A glutamate on one helix of the target, an Hpt domain-containing protein from Alphaproteobacteria, sits at the centre of the site where a nanobody is modelled to bind. Every structure here is computed, and every change in binding is a model's judgement of the interface, not a measurement.

Target sequence: METKAKLRITIDKDLEDIVPGYLENREKDVILLPQAIRENNFDSLKMIGHRMKGSGAGYGFQQISDIGNSIEQAAAIQDLATIRDCLDQLIDYLGKIEVVYE

Starting nanobody: DVQLVESGGGLVNPGGSLRLSCAASGRDFSNHTMGWFRQAPGKEREFVVAILRFGGTKDAVSLEGRFTISRDNAKNTVYLQINSLRPEDTAVYYCASREGLLPDGLPTPEDFDYWGQGTLVTVSS

The two are predicted to dock like this:
Amino acid sequence: METKAKLRITIDKDLEDIVPGYLENREKDVILLPQAIRENNFDSLKMIGHRMKGSGAGYGFQQISDIGNSIEQAAAIQDLATIRDCLDQLIDYLGKIEVVYE
Amino acid sequence: DVQLVESGGGLVNPGGSLRLSCAASGRDFSNHTMGWFRQAPGKEREFVVAILRFGGTKDAVSLEGRFTISRDNAKNTVYLQINSLRPEDTAVYYCASREGLLPDGLPTPEDFDYWGQGTLVTVSS
Repeated sequence: METKAKLRITIDKDLEDIVPGYLENREKDVILLPQAIRENNFDSLKMIGHRMKGSGAGYGFQQISDIGNSIEQAAAIQDLATIRDCLDQLIDYLGKIEVVYE
Repeated sequence: DVQLVESGGGLVNPGGSLRLSCAASGRDFSNHTMGWFRQAPGKEREFVVAILRFGGTKDAVSLEGRFTISRDNAKNTVYLQINSLRPEDTAVYYCASREGLLPDGLPTPEDFDYWGQGTLVTVSS
């Protein structure tokens, strides 16, 4: 059995009704990013990066904001290699977080 | 220790609907992606739909939204709602599971680690 170390994210209980939808939308980004990369669609990549950057920290997911910033900046200079690395980071992050509400 | 058991298959008329269930048992499904594949006679097992850890879904585009996946983590159960059934939907339907998110591209059977035995859906003419 292979188990990656989990990352516990403690979030204000007042956000309990919002955070599940927020995380569902980040999974949609994981689905959309590979297609945008294959299509060299830098406008879409920049838009996805921008919304991740602007939203992650507010919901308790600072690393999502950091990844989003990196995607947005890499899209502005058409750096696909960096965007692929960011996608891998996003996939890893979403796979290892464990959300706890307090 | 993961065990997946499908149910709900049977004979249905064209245009009908059917709901399949996949009862899962094991120690930790909360971080699993769950999916449905199907295999028609003489064909390879093909991807139908998957639901990711946090509820994001990915479906085969050719199925035109007729297949809806949902999950109930409290019951360790995944559902497949099939609407507007057609004779070409006749197949054995398999529930599948993998830890983590799906890799890039069209999901393949090799992307999934755990499989049910399948439930037969037959759409009559």

Numbering runs sequentially along each chain and follows no antibody scheme. The glutamate is target E27, and the binder's CDR2 loop cups it with backbone hydrogen bonds from R53 to G56. Binder R53 also forms a salt bridge with target E98, while CDR3 lies against target P34, R38, I91 and L94. Each variant is made from the best design so far, called the parent, and compared with it. All mutations are in the binder.

## G56A

Q: Binder G56, in CDR2, hydrogen-bonds to target E27 through its backbone. If the G56A variant were built, would it be expected to outbind the parent?

A: Most likely, yes, and it becomes the parent. A56 keeps the hydrogen bond and adds packing against target E27 and K28. Its methyl group probably fills a small gap that glycine leaves open.

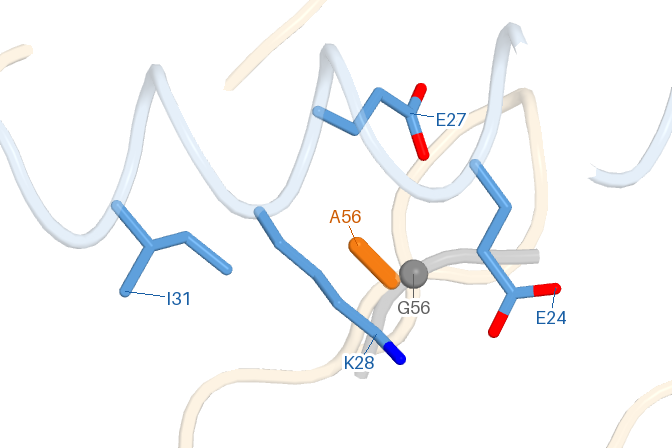
G56A near target E24, E27, K28 and I31, with the old side chain gray, the new one orange and target residues blue. Here and below, any dashes link polar atoms that lie close in one sampled model; the text follows the consensus of the predictions, so the two can differ.

## F54I

Q: Binder F54, in CDR2, rests against target L23, E27, L94 and I97, and its backbone bonds to E27. Would F54I bind better or worse in the model?

A: Far worse, so F54 stays. The model cannot place the variant reliably. Isoleucine is hydrophobic too, but its short, branched shape probably cannot cover this patch as a flat ring does.

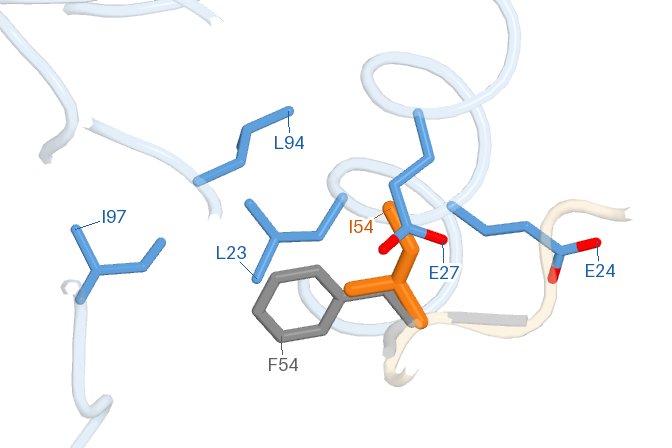
F54I overlaid on the parent's pose, near target L23, E27, L94 and I97.

## L52T

Q: Binder L52, in CDR2, lies against target E27 and I31. Is the target predicted to be bound less tightly after L52T?

A: Yes, less tightly, and L52 is kept. T52 touches E27 and hydrogen-bonds to it, but no longer reaches I31, and binder R53 loses its backbone bond to E27. The new polar contact apparently does not repay those losses.

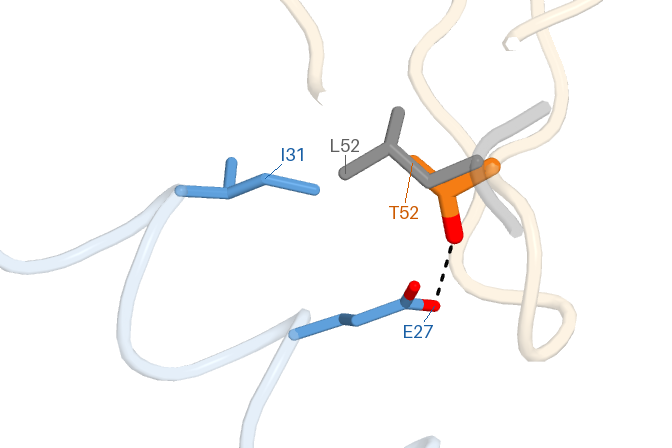
L52T beside target E27 and I31.

## R53H and D104V

Q: In the parent, binder R53 bonds to target E27 through its backbone, hydrogen-bonds to the backbone of L94, G95 and I97, and sits near the like-charged K6. Binder D104, in CDR3, touches target P34 and forms a salt bridge with R38. True or false: R53H with D104V is predicted to favor binding.

A: False; predicted binding falls sharply, and the parent stands. No dependable pose emerges. Histidine lacks arginine's reach and valine cannot form a salt bridge, so either could be responsible.

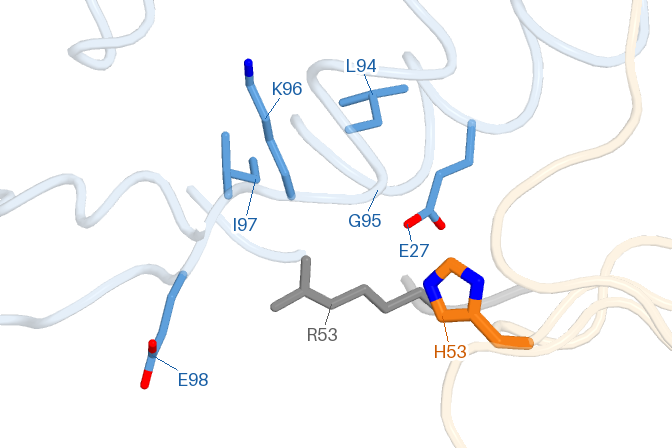
R53H near target E27, L94, G95, I97 and E98.

## R53N

Q: What consequence does R53N have for predicted binding, given binder R53's hydrogen bonds to the backbone of target L94, G95 and I97?

A: It becomes much weaker, so R53 remains. The model finds no convincing complex. Asparagine can donate hydrogen bonds, but it is probably too short to reach the carbonyls at this helix end, and it has no positive charge to attract them.

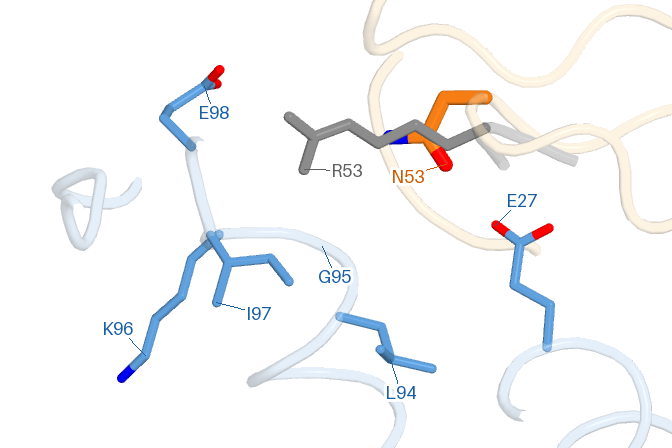
R53N overlaid on the parent's pose, near target L94, G95 and I97.

## R53E and F54K

Q: Binder R53 bonds to the target's backbone, and F54 covers target L23, L94 and I97. What happens to modelled binding with R53E and F54K together?

A: It drops steeply, and neither mutation is kept. The variant's placement is uncertain. Glutamate would face carbonyl oxygens and target E98, while lysine would bring charge onto a hydrophobic patch. The pairing does not show how much each matters.

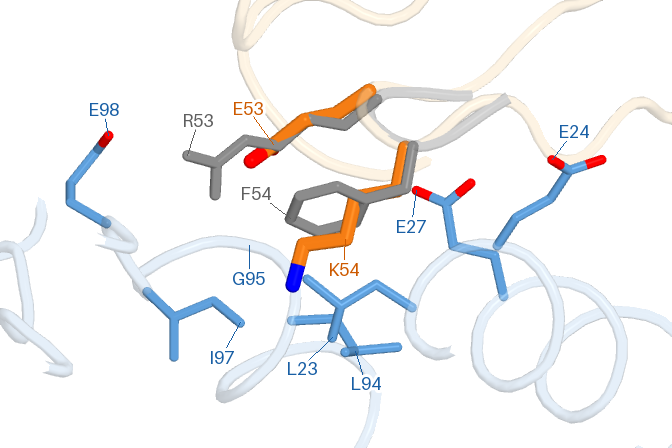
R53E and F54K overlaid on the parent's pose, near target L23, L94, I97 and E98.

## L52H

Q: Binder L52 touches target E27 and I31. Would an L52H variant be expected to beat the parent?

A: Probably not; it falls far short and is set aside. The model settles on no trustworthy pose. As with threonine, a more polar side chain seems a poor partner for I31, and the rigid ring may also fit badly.

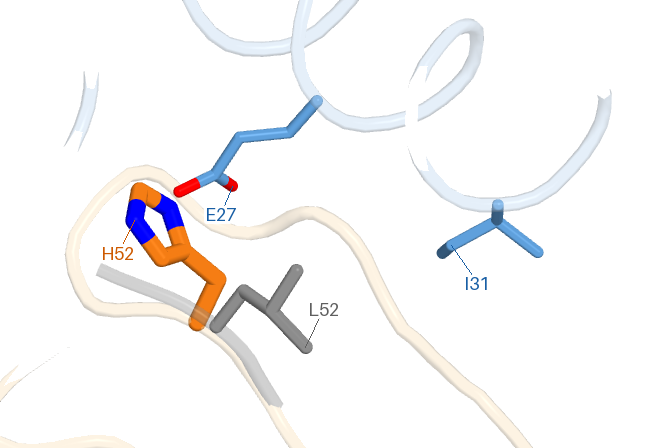
L52H overlaid on the parent's pose, beside target E27 and I31.

## R53F

Q: Binder R53 hydrogen-bonds to the target's backbone but lies near the positive target K6. Is predicted binding better or worse with R53F?

A: Much worse, so the parent is unchanged. No credible docking results. Phenylalanine removes any repulsion from K6, but its ring cannot donate hydrogen bonds, which probably costs far more.

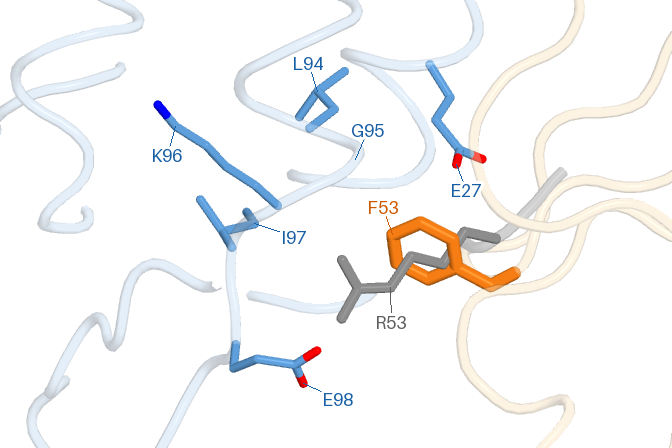
R53F overlaid on the parent's pose, near target L94, G95, I97 and E98.

## L52T and F54Y

Q: Binder L52 contacts target E27 and I31, while F54 contacts L23, E27, L94 and I97. Does the model have the target bound less tightly after L52T with F54Y?

A: Yes, and both mutations are dropped. T52 again trades I31 for a hydrogen bond to E27. Y54 leaves L94 and I97 for P20 and E24, perhaps to accommodate its hydroxyl. Binder L101 gains contact with E27, but R53 loses its bonds to E27, L94 and G95. L52T is unfavorable alone, so tyrosine's share is unclear.

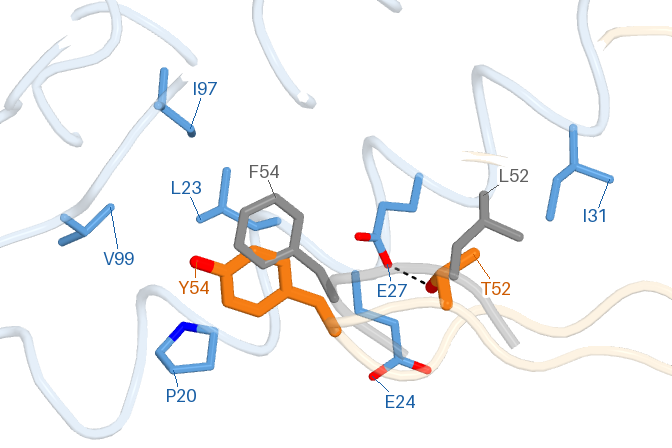
L52T and F54Y near target P20, L23, E24, E27 and I31.

## F54H and L101K

Q: Binder F54 lies on target L23, L94 and I97, and L101, in CDR3, starts out against I91 and L94. True or false: F54H with L101K should favor binding in the model.

A: False; the pair strongly disfavors predicted binding and is discarded. The model cannot dock it with confidence. Both mutations put polar groups on hydrophobic surface, a plausible cause, though their effects cannot be separated.

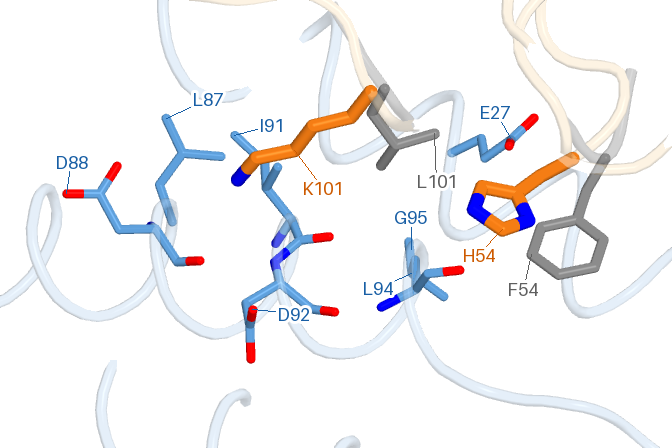
F54H and L101K overlaid on the parent's pose, near target E27, I91 and L94.

## H32D and L102P

Q: Neither binder H32, in CDR1, nor L102, in CDR3, touches the target consistently. What do H32D and L102P together do to predicted binding?

A: It becomes stronger, and this variant is the new parent. D32 and P102 make no lasting contact either, so contacts do not explain the gain. Proline might stiffen CDR3, but neither mutation is tested alone.

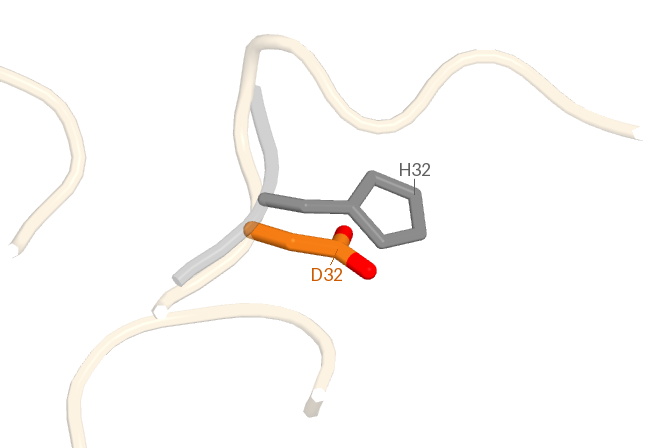
H32D, with no target residue close enough to be drawn.

## A56R

Q: Binder A56 sits against target E27 and K28, with a backbone bond to E27. What happens to computed binding in the A56R variant?

A: It goes down sharply, so A56 stays. There is no reliable pose to inspect. Arginine might seem suited to the nearby glutamates, but it probably overfills the space and may be repelled by K28.

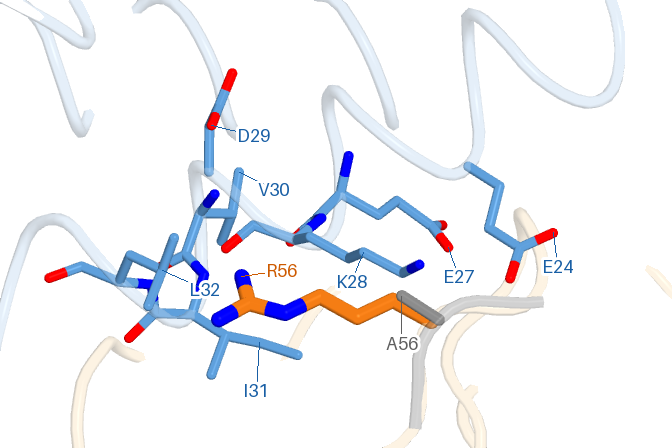
A56R overlaid on the parent's pose, near target E24, E27, K28 and I31.

## A56Q

Q: Binder A56 still touches target E27 and K28. Would an A56Q variant be expected to bind more tightly than the parent?

A: Probably not; it falls well short, and alanine is retained. Its position on the target is again uncertain. Glutamine is uncharged, so bulk is the likelier problem shared with arginine.

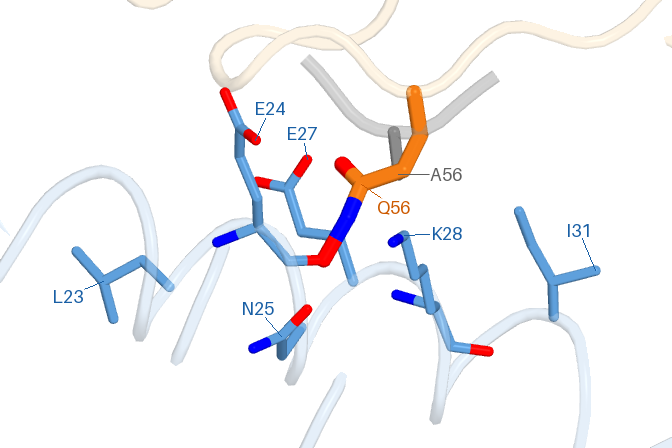
A56Q near target E24, E27, K28 and I31.

## F54W

Q: Binder F54 fits against target L23, E27, L94 and I97. Would F54W be predicted to bind better or worse?

A: Far worse, and F54 is kept. W54 retains L23, E27 and I97, but swaps packing against L94 for a hydrogen bond to its backbone. Binder A56 also loses touch with target K28. The larger ring probably nudges the loop out of its close fit.

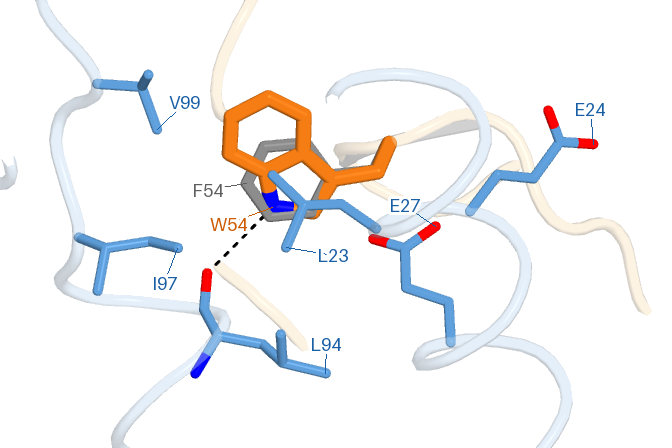
F54W among target L23, E27, L94 and I97.

## L101Y

Q: In the current parent, binder L101 touches target V30 and I91. Is the target expected to be bound less tightly after L101Y?

A: No, more tightly, and the variant becomes the parent. Y101 gives up V30 but packs against E27, I91 and L94 and hydrogen-bonds to E27. Tyrosine likely suits this mixed surface because its ring covers the hydrophobic part while its hydroxyl reaches the glutamate.

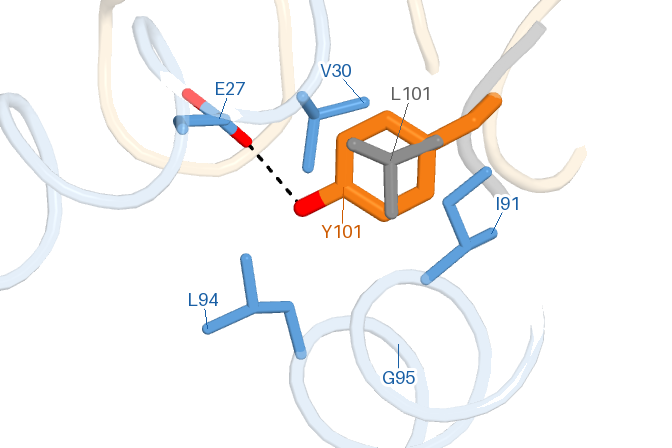
L101Y near target E27, V30, I91 and L94.

## R53W

Q: Binder R53 now forms a salt bridge with target E98 alongside its bonds to the backbone of L94, G95 and I97. True or false: R53W would favor predicted binding.

A: False; it strongly disfavors it, so R53 remains. The model offers no firm placement. Like the other replacements, tryptophan lacks the long, positively charged hydrogen-bond donor that this spot appears to need.

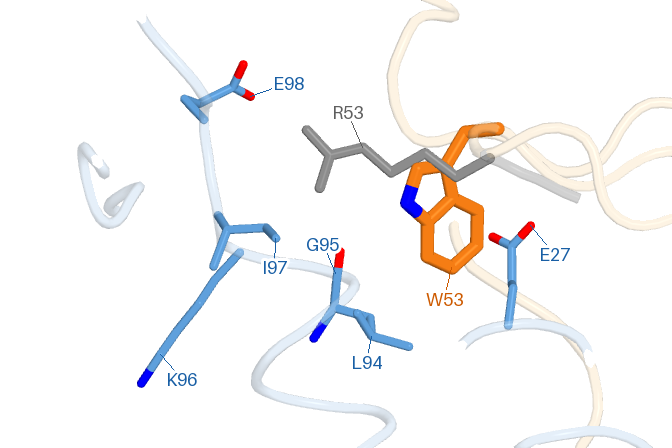
R53W overlaid on the parent's pose, near target L94, G95, I97 and E98.

## G55V and D104I

Q: Binder G55, in CDR2, bonds to target E27 through its backbone, and D104 touches P34 and pairs with R38. What consequence do G55V and D104I have for modelled binding?

A: It becomes much weaker, and the parent stands. The binder shifts: V55 keeps its bond and meets target K28 and I31, while I104 touches P34, L87 and I91. Binder F54 picks up E24, Y101 picks up G95, and R53 moves away from K6. However, the R38 salt bridge and R53's bonds to L94 and G95 disappear. These losses probably outweigh the added packing, though neither mutation can be singled out.

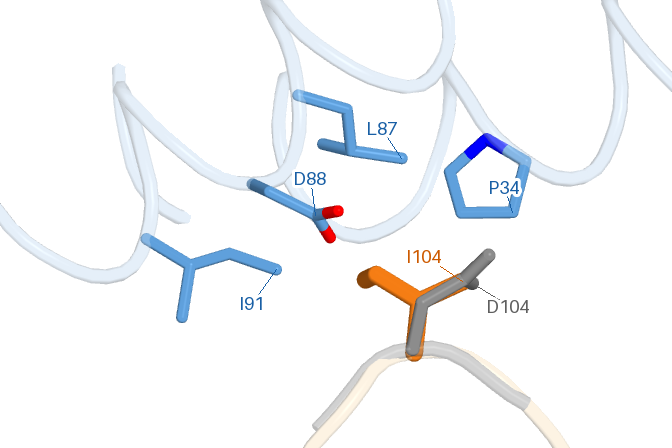
D104I near target P34, L87 and I91, with the parent overlaid on the variant's pose.

## The final design

The best design carries H32D, G56A, L101Y and L102P. It is predicted to bind far better than the starting nanobody, with a confidently modelled interface.

Final sequence: DVQLVESGGGLVNPGGSLRLSCAASGRDFSNDTMGWFRQAPGKEREFVVAILRFGATKDAVSLEGRFTISRDNAKNTVYLQINSLRPEDTAVYYCASREGYPPDGLPTPEDFDYWGQGTLVTVSS

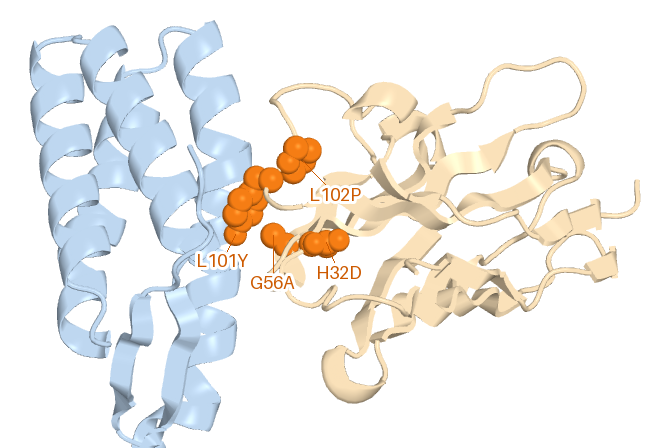
The whole final complex, with the target pale blue, the binder pale orange and side chains that differ from the start as orange spheres.

## What this target wants

The predictions favor a binder that surrounds target E27 with backbone hydrogen bonds from CDR2 and a tyrosine at binder position 101, whose ring also covers target I91 and L94. Within CDR2, they favor leucine at 52 against target I31, arginine at 53 for the backbone of L94, G95 and I97 and the charge of E98, phenylalanine at 54 for the L23, L94 and I97 patch, and a small alanine at 56 beside K28.

Binder G55 and the salt bridge from D104 to target R38 look worth keeping, though they are changed only in combinations. Binder D32 and P102 help as a pair without steady target contact.

The predictions argue against polar residues at binder position 52, replacing R53, a smaller or larger hydrophobe at 54, and long side chains at 56. Extra hydrogen bonds or packing are not favored when they come at the cost of the contacts that seat CDR2.